The target is a CBS domain-containing protein from Pseudonocardia.

Target sequence: MTDHEVRLAARPETADDDPLVRTLMTRRLLGIVSGAPIPVALQLMADGVVRHLPVMDGDRCVALVGETDLLKSLVRRALTVADVCRPAPAVRPGDRRSTAAQVMAAAATDAVVVVDGDRLVGIVTATDLVRSLAAR

Starting minibinder sequence: MKYKWKLKSKESIKVIPWIEGDYNGYAVRFKIKYKGGVYPAYTFFPEKEDAEKKAKELKEQLN

All structures and binding outcomes described here are computed predictions, not measurements.

The first design makes the change p.Tyr42His in the binder's third strand. Tyr42 pairs backbone to backbone with target Gly31 and rests against target Gly31 and Met56. For binding to the target, the change is predicted to be very harmful. No reliable bound arrangement emerges, so there are no new contacts to inspect; the smaller, more polar ring may cover this nonpolar patch poorly. The starting binder remains the parent sequence, on which further changes are made.

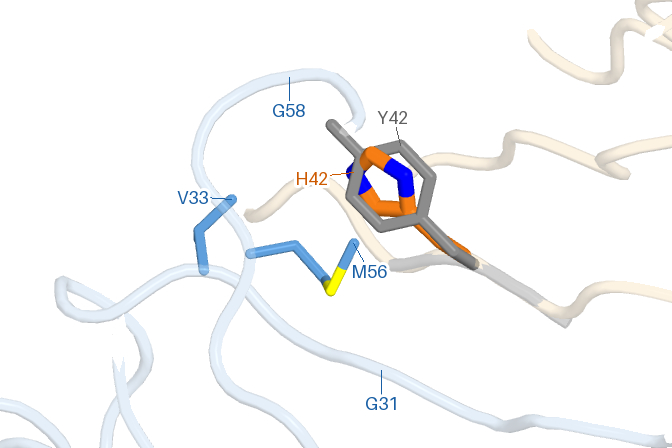
Close-up of p.Tyr42His, with the old side chain in gray, the new one in orange, and target Gly31, Val33, Met56 and Gly58 in blue. Throughout, dashed lines are the polar contacts of just the one model drawn; the text counts only contacts that most of the models share.

The change p.Asn24Asp puts a negative charge on a binder loop residue whose backbone hydrogen-bonds to target Arg27. In this variant, predicted recognition of the target is about equal to that of the parent sequence. Asp24 keeps the bond but forms no salt bridge with the arginine, which suggests that the main chain does the work here. The change is not kept.

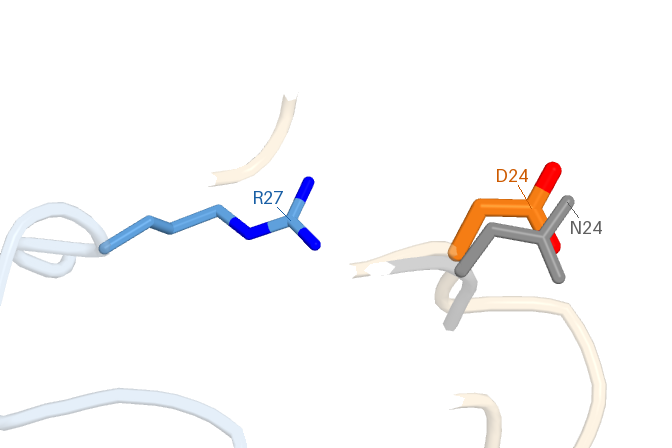
The binder change p.Asn24Asp beside target Arg27.

In the first strand, p.Trp18Val replaces a large ring that lies against target Met56, Asp59 and Arg119 and hydrogen-bonds to the backbone of target Leu120. The model says the interface is about as strong as before. Val18 only grazes target Arg119. Binder Tyr23 also loses its packing with target Arg22, and binder Pro40 and Thr43 lose their hydrogen bonds to target Val33 and Leu29. The contacts do not explain why these losses cost so little. The parent sequence keeps Trp18.

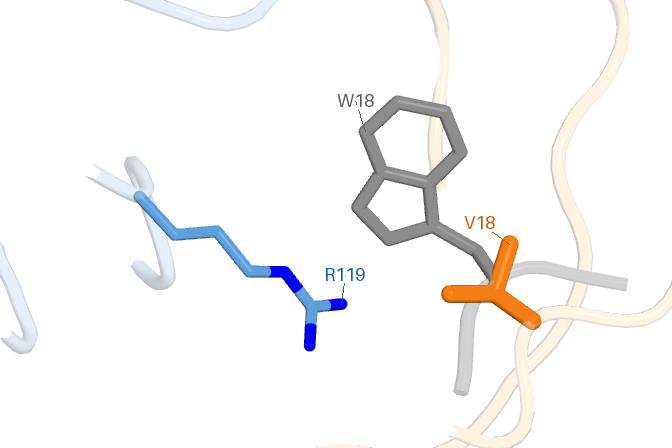
The change p.Trp18Val near target Arg119, with the old binder laid onto the new pose.

The next design combines p.Lys4Ile, in a loop, with p.Gly25Leu, in the second strand. Lys4 just brushes target Asp47, and Gly25 has no lasting contact. For binding to the target, the pair is predicted to be beneficial. Ile4 sits against target Pro39 and Gln43, while Leu25 reaches target Arg27 and Val121. Nearby, binder Ile19 also meets target Val121, and binder Trp5 trades target Leu44 and Asp47 for Val40. Added nonpolar packing is the likely reason, although this design alone cannot divide the credit. Both changes enter the parent sequence.

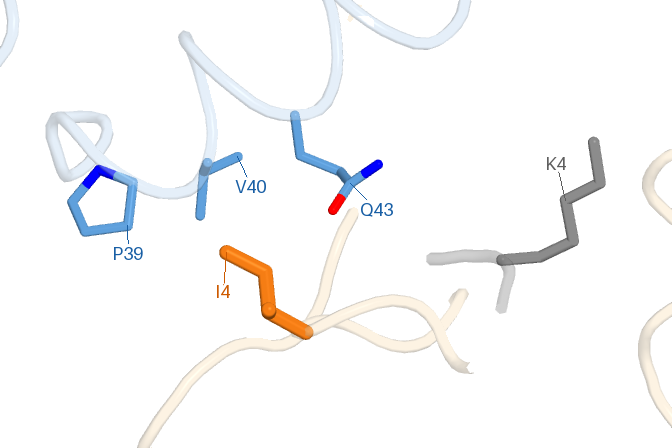
The change p.Lys4Ile with target Pro39, Val40 and Gln43, the old binder overlaid on the new pose.

The change p.Ile4Ala trims the side chain that now touches target Pro39 and Gln43. In the alanine variant, computed recognition of the target roughly matches that of the parent sequence. Ala4 makes no persistent contact, while binder Tyr34 picks up target Pro39. The isoleucine therefore seems dispensable, which points to Leu25 as the likelier source of the preceding gain. Ile4 stays.

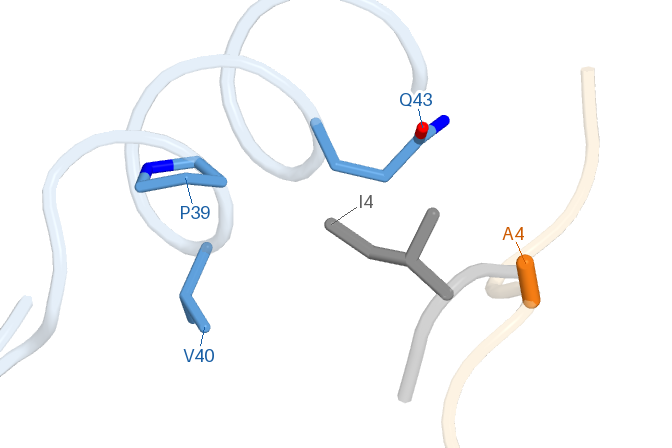
The change p.Ile4Ala facing target Pro39, Val40 and Gln43.

Another design pairs p.Trp18Leu with p.Thr43Ile. Trp18 contacts target Met56, Asp59, Arg119 and Leu120, and Thr43, in the third strand, hydrogen-bonds to the backbone of target Leu29. According to the model, the pair leaves the strength of the interface essentially intact. Leu18 retains only the packing with target Asp59 and a backbone hydrogen bond to target Arg119, while Ile43 gives up its hydrogen bond and leans on target Leu30. New nonpolar contact may offset the lost polar bonds. Neither change is carried forward.

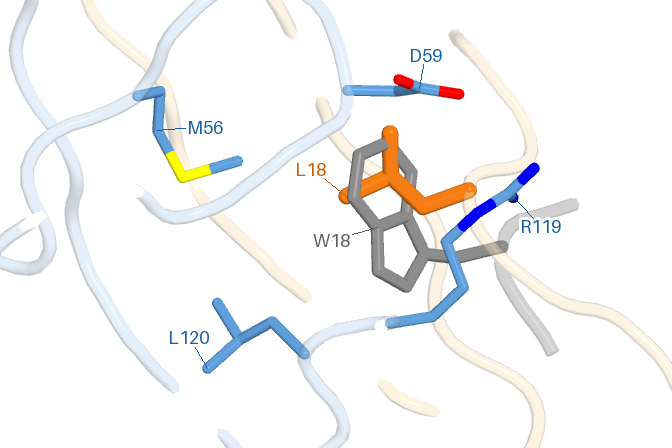
The change p.Trp18Leu among target Met56, Asp59, Arg119 and Leu120.

The change p.Phe44Tyr adds a hydroxyl to a third-strand residue that pairs with the backbone of target Leu29 and fits against target Leu29 and Leu120. For binding, the addition is predicted to be harmful. Tyr44 makes the same contacts, although binder Trp18 loses touch with target Met56. A plausible reason is that the hydroxyl sheds water in a greasy site without finding a hydrogen-bond partner. The parent sequence retains Phe44.

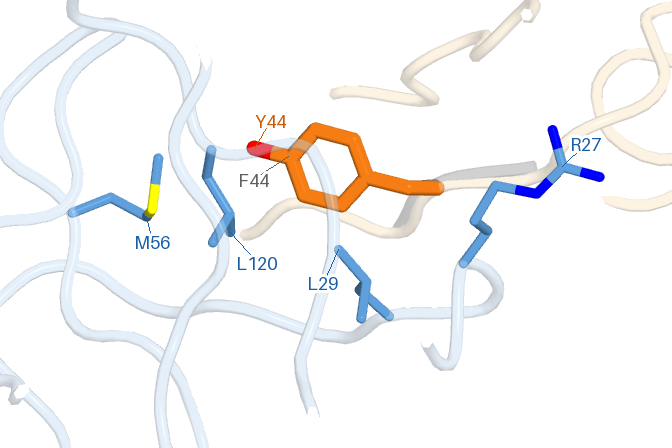
The change p.Phe44Tyr with target Arg27, Leu29, Met56 and Leu120.

On the same strand, p.Ala41Leu enlarges a residue that only skims target Gly31, Ile32 and Leu44. In this variant, predicted recognition of the target is improved over the parent sequence. Leu41 settles against target Ile32 and Leu44, and binder Trp5 regains target Leu44. The leucine probably fills a hydrophobic space that alanine leaves open, outweighing the loss of the backbone bond between binder Pro40 and target Val33. This design becomes the parent sequence.

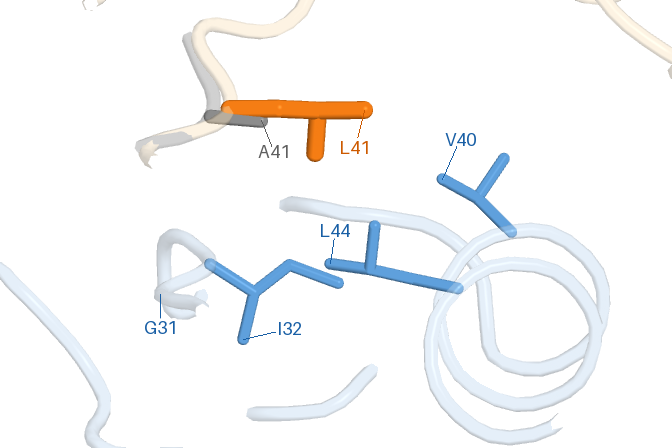
The change p.Ala41Leu beside target Gly31, Ile32, Val40 and Leu44.

The changes p.Leu41Phe and p.Asp50Pro come together. Leu41 touches target Ile32 and Leu44, and Asp50, in the binder's helix, forms a salt bridge with target Arg28. The model says the pair greatly weakens the interface. Phe41 keeps the leucine's partners and adds target Val40, whereas Pro50 has no stable contact. The lost salt bridge, a helix strained by proline or crowding by the larger ring could each contribute, and the design does not separate them. Both changes are dropped.

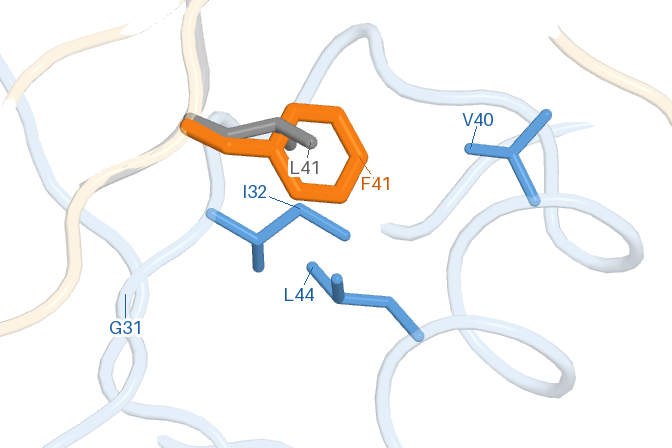
The change p.Leu41Phe beside target Gly31, Ile32, Val40 and Leu44.

The change p.Asn24Met puts a flexible, nonpolar side chain on the loop residue whose backbone bonds to target Arg27. For binding to the target, it is predicted to be of little consequence. Met24 makes the same bond, as aspartate does, again suggesting that the side chain matters little. The parent sequence is unchanged.

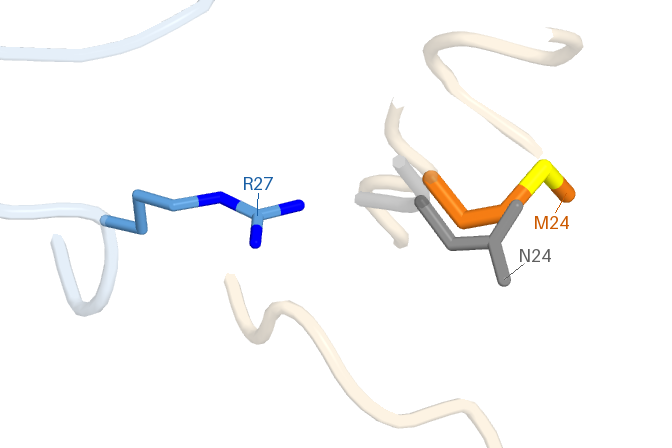
The change p.Asn24Met next to target Arg27.

The next design carries p.Tyr42Thr and p.Phe44Trp. Tyr42 covers target Gly31 and Met56, Phe44 touches target Leu29 and Leu120, and both pair with the target's backbone. In this variant, modelled recognition is poorer than in the parent sequence. The backbone bonds survive, but Thr42 loses the tyrosine's packing, while Trp44 spreads further, onto target Leu30, Gly31 and Met56. Given the histidine result, the missing ring at position 42 is a reasonable suspect, though the tryptophan's own effect is unknown. Neither change is kept.

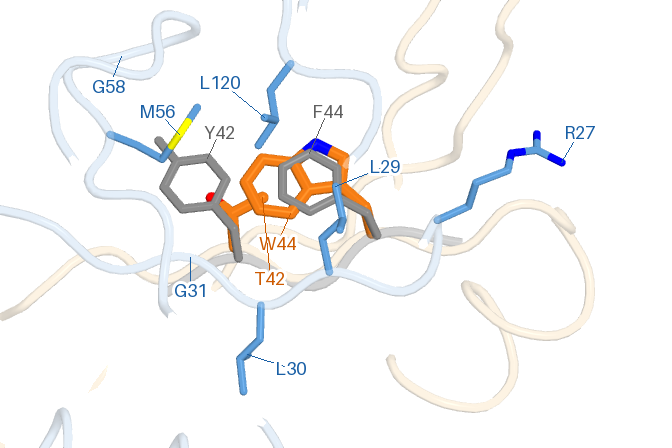
The changes p.Tyr42Thr and p.Phe44Trp with target residues including Leu29, Leu30, Gly31, Met56 and Leu120.

With p.Tyr42Trp, a larger aromatic ring replaces the one lying over target Gly31 and Met56. The model says the interface holds at about the same strength. Trp42 preserves these contacts and the backbone pairing, and extends to target Ile32 and Val33; binder Pro40 also recovers its bond to target Val33. Glycine has no side chain and leaves room for a broad ring, and either ring seems to fill that room adequately. Tyr42 stays in the parent sequence.

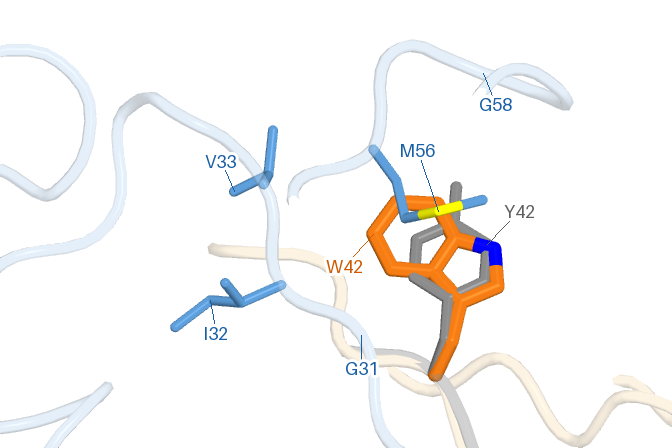
The change p.Tyr42Trp with target Gly31, Ile32, Val33, Met56 and Gly58.

The change p.Trp18Ile removes the ring that meets target Met56, Asp59 and Arg119 and hydrogen-bonds to the backbone of target Leu120. For binding to the target, it is predicted to be beneficial. Ile18 nestles against target Asp59 and Leu120 and keeps the backbone bond to target Arg119. Binder Leu25 also reaches target Leu120, and binder Ile19 and Tyr23 pack against target Asp116, though Tyr23 loses its hydrogen bond there. Isoleucine's shape may suit target Leu120, which neither valine nor leucine packs against from this position, but those designs differ elsewhere too. Ile18 joins the parent sequence.

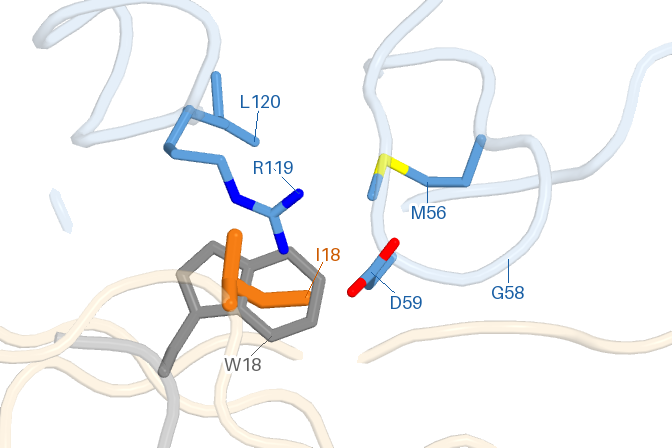
The change p.Trp18Ile among target Met56, Gly58, Asp59, Arg119 and Leu120.

The change p.Lys8Val removes a charge from a binder loop position with no regular target contact. In this variant, expected recognition of the target is level with the parent sequence, or nearly so. Val8 does not engage the target either, presumably because it lies outside the interface. The change is not adopted.

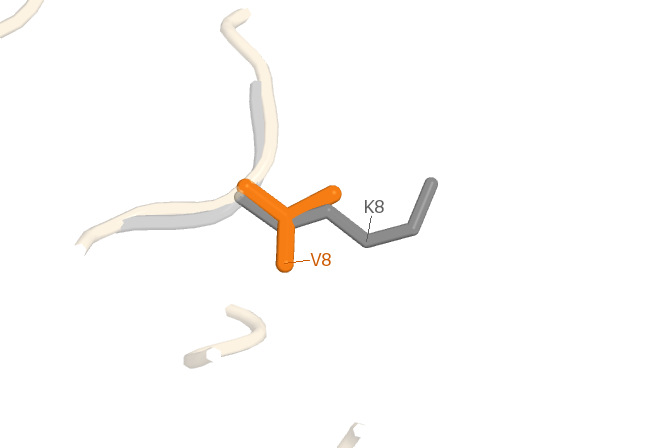
The change p.Lys8Val, with no target residue close enough to be drawn.

The change p.Tyr42Asn substitutes a small amide for a ring that, in the current parent sequence, covers target Gly31, Met56 and Gly58 and hydrogen-bonds to the backbone of that Gly58. The model says this severely weakens the interface. Asn42 keeps only the backbone pairing with target Gly31, and binder Ile18 comes away from target Leu120. Strand pairing apparently cannot make up for the missing ring. The parent sequence stands.

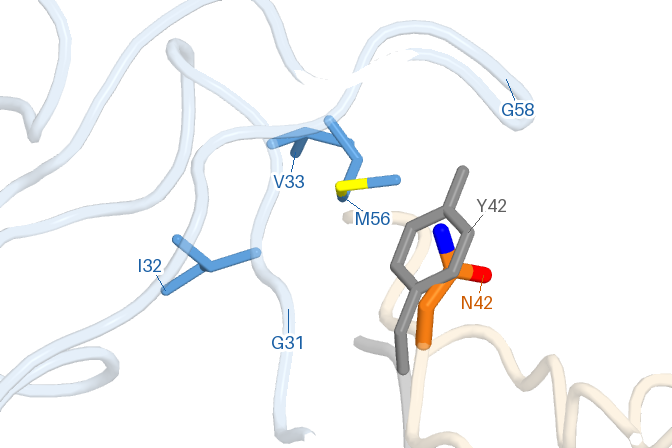
The change p.Tyr42Asn with target Gly31, Ile32, Val33, Met56 and Gly58.

At the neighbouring position, p.Thr43Met removes the hydroxyl that bonds to the backbone of target Leu29. For binding, the change is predicted to make little difference. Met43 lies against target Leu30 instead, as isoleucine does, so a hydrogen bond and a nonpolar contact seem roughly interchangeable here. Thr43 is retained.

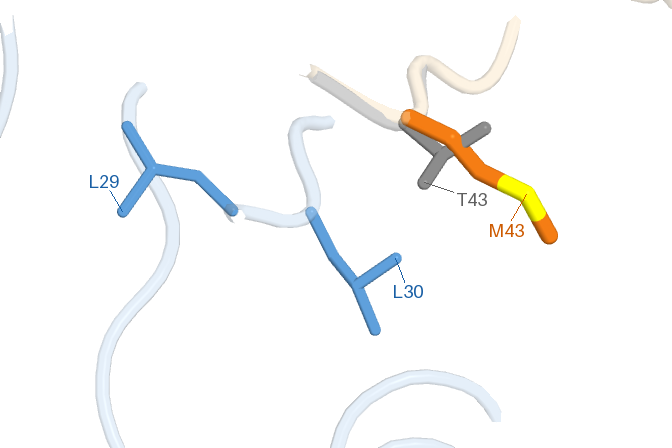
The change p.Thr43Met beside target Leu29 and Leu30.

The change p.Tyr42Val puts a short, branched hydrophobic side chain in place of the ring spanning target Gly31, Met56 and Gly58. In this variant, predicted recognition is far poorer than in the parent sequence. Val42 keeps the backbone pairing and still touches target Gly31 and Met56, but it misses target Gly58, and binder Ile18 loses its packing with target Asp59 and Leu120. Hydrophobicity alone appears insufficient without the breadth of a large ring. The change is discarded.

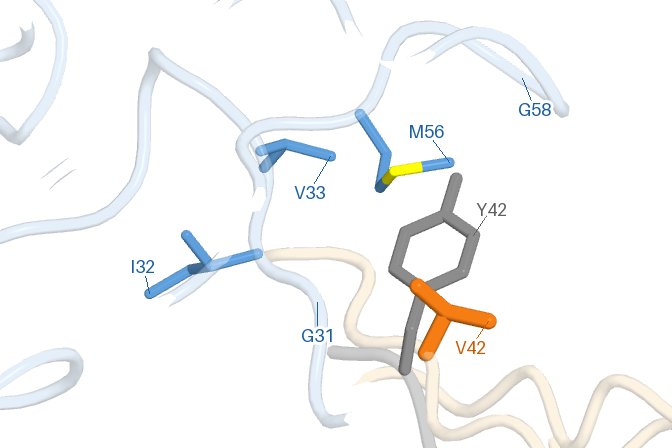
The change p.Tyr42Val with target Gly31, Ile32, Val33, Met56 and Gly58.

The change p.Tyr23Glu alters a binder loop residue that hydrogen-bonds to target Arg22 and rests against target Arg22, Pro93, Asp116 and Val121. The model says the interface is left about as strong. Glu23 forms a salt bridge with target Arg22 and still touches target Pro93 and Val121, so the charge pair probably compensates for reduced packing. The parent sequence keeps Tyr23.

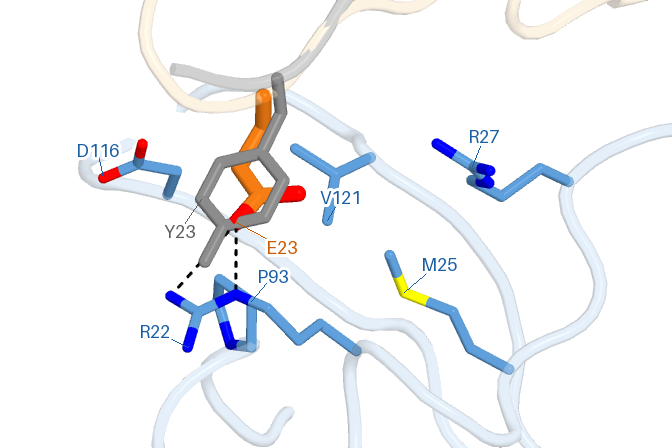
The change p.Tyr23Glu with target residues including Arg22, Pro93, Asp116 and Val121.

The best design overall carries p.Lys4Ile, p.Trp18Ile, p.Gly25Leu and p.Ala41Leu. It is predicted to bind far better than the starting minibinder, and its interface is modelled with confidence.

Best sequence: MKYIWKLKSKESIKVIPIIEGDYNLYAVRFKIKYKGGVYPLYTFFPEKEDAEKKAKELKEQLN

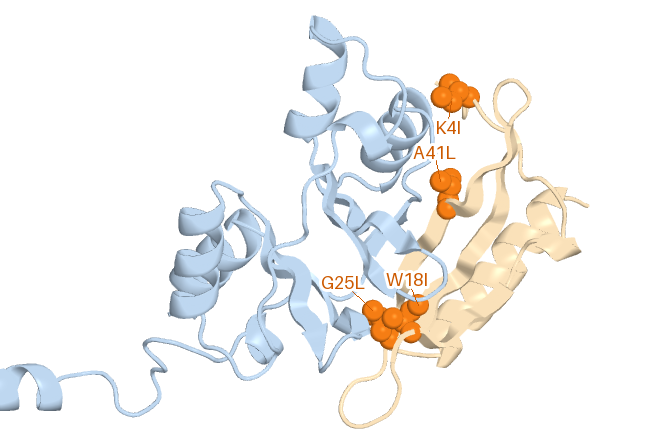
The whole final complex, with the target in pale blue, the binder in pale orange and the side chains that differ from the start as orange spheres.

Against this target, the predictions favor a binder strand that pairs with the backbone of target Leu29 and Gly31 and covers the surrounding nonpolar surface. Binder position 42 is the clearest requirement: it needs a large aromatic side chain, with tyrosine and tryptophan about equal. Phenylalanine suits binder position 44, against target Leu29 and Leu120, and leucine does better than alanine at binder position 41, against target Ile32, Val40 and Leu44.

Beside that strand, the predictions favor aliphatic packing around target Leu120 and Val121, supplied by binder Ile18 and probably Leu25, whose benefit is inferred from a paired change. Binder positions 4, 8, 23, 24 and 43 tolerate the individual substitutions tried and look like the freest places to vary.

The predictions argue against histidine, asparagine or valine at binder position 42 and against an added hydroxyl at position 44. They also disfavor Thr42 combined with Trp44, and Phe41 combined with Pro50. Until the latter changes are examined separately, the safer choice is to keep binder Leu41 and the salt bridge from binder Asp50 to target Arg28.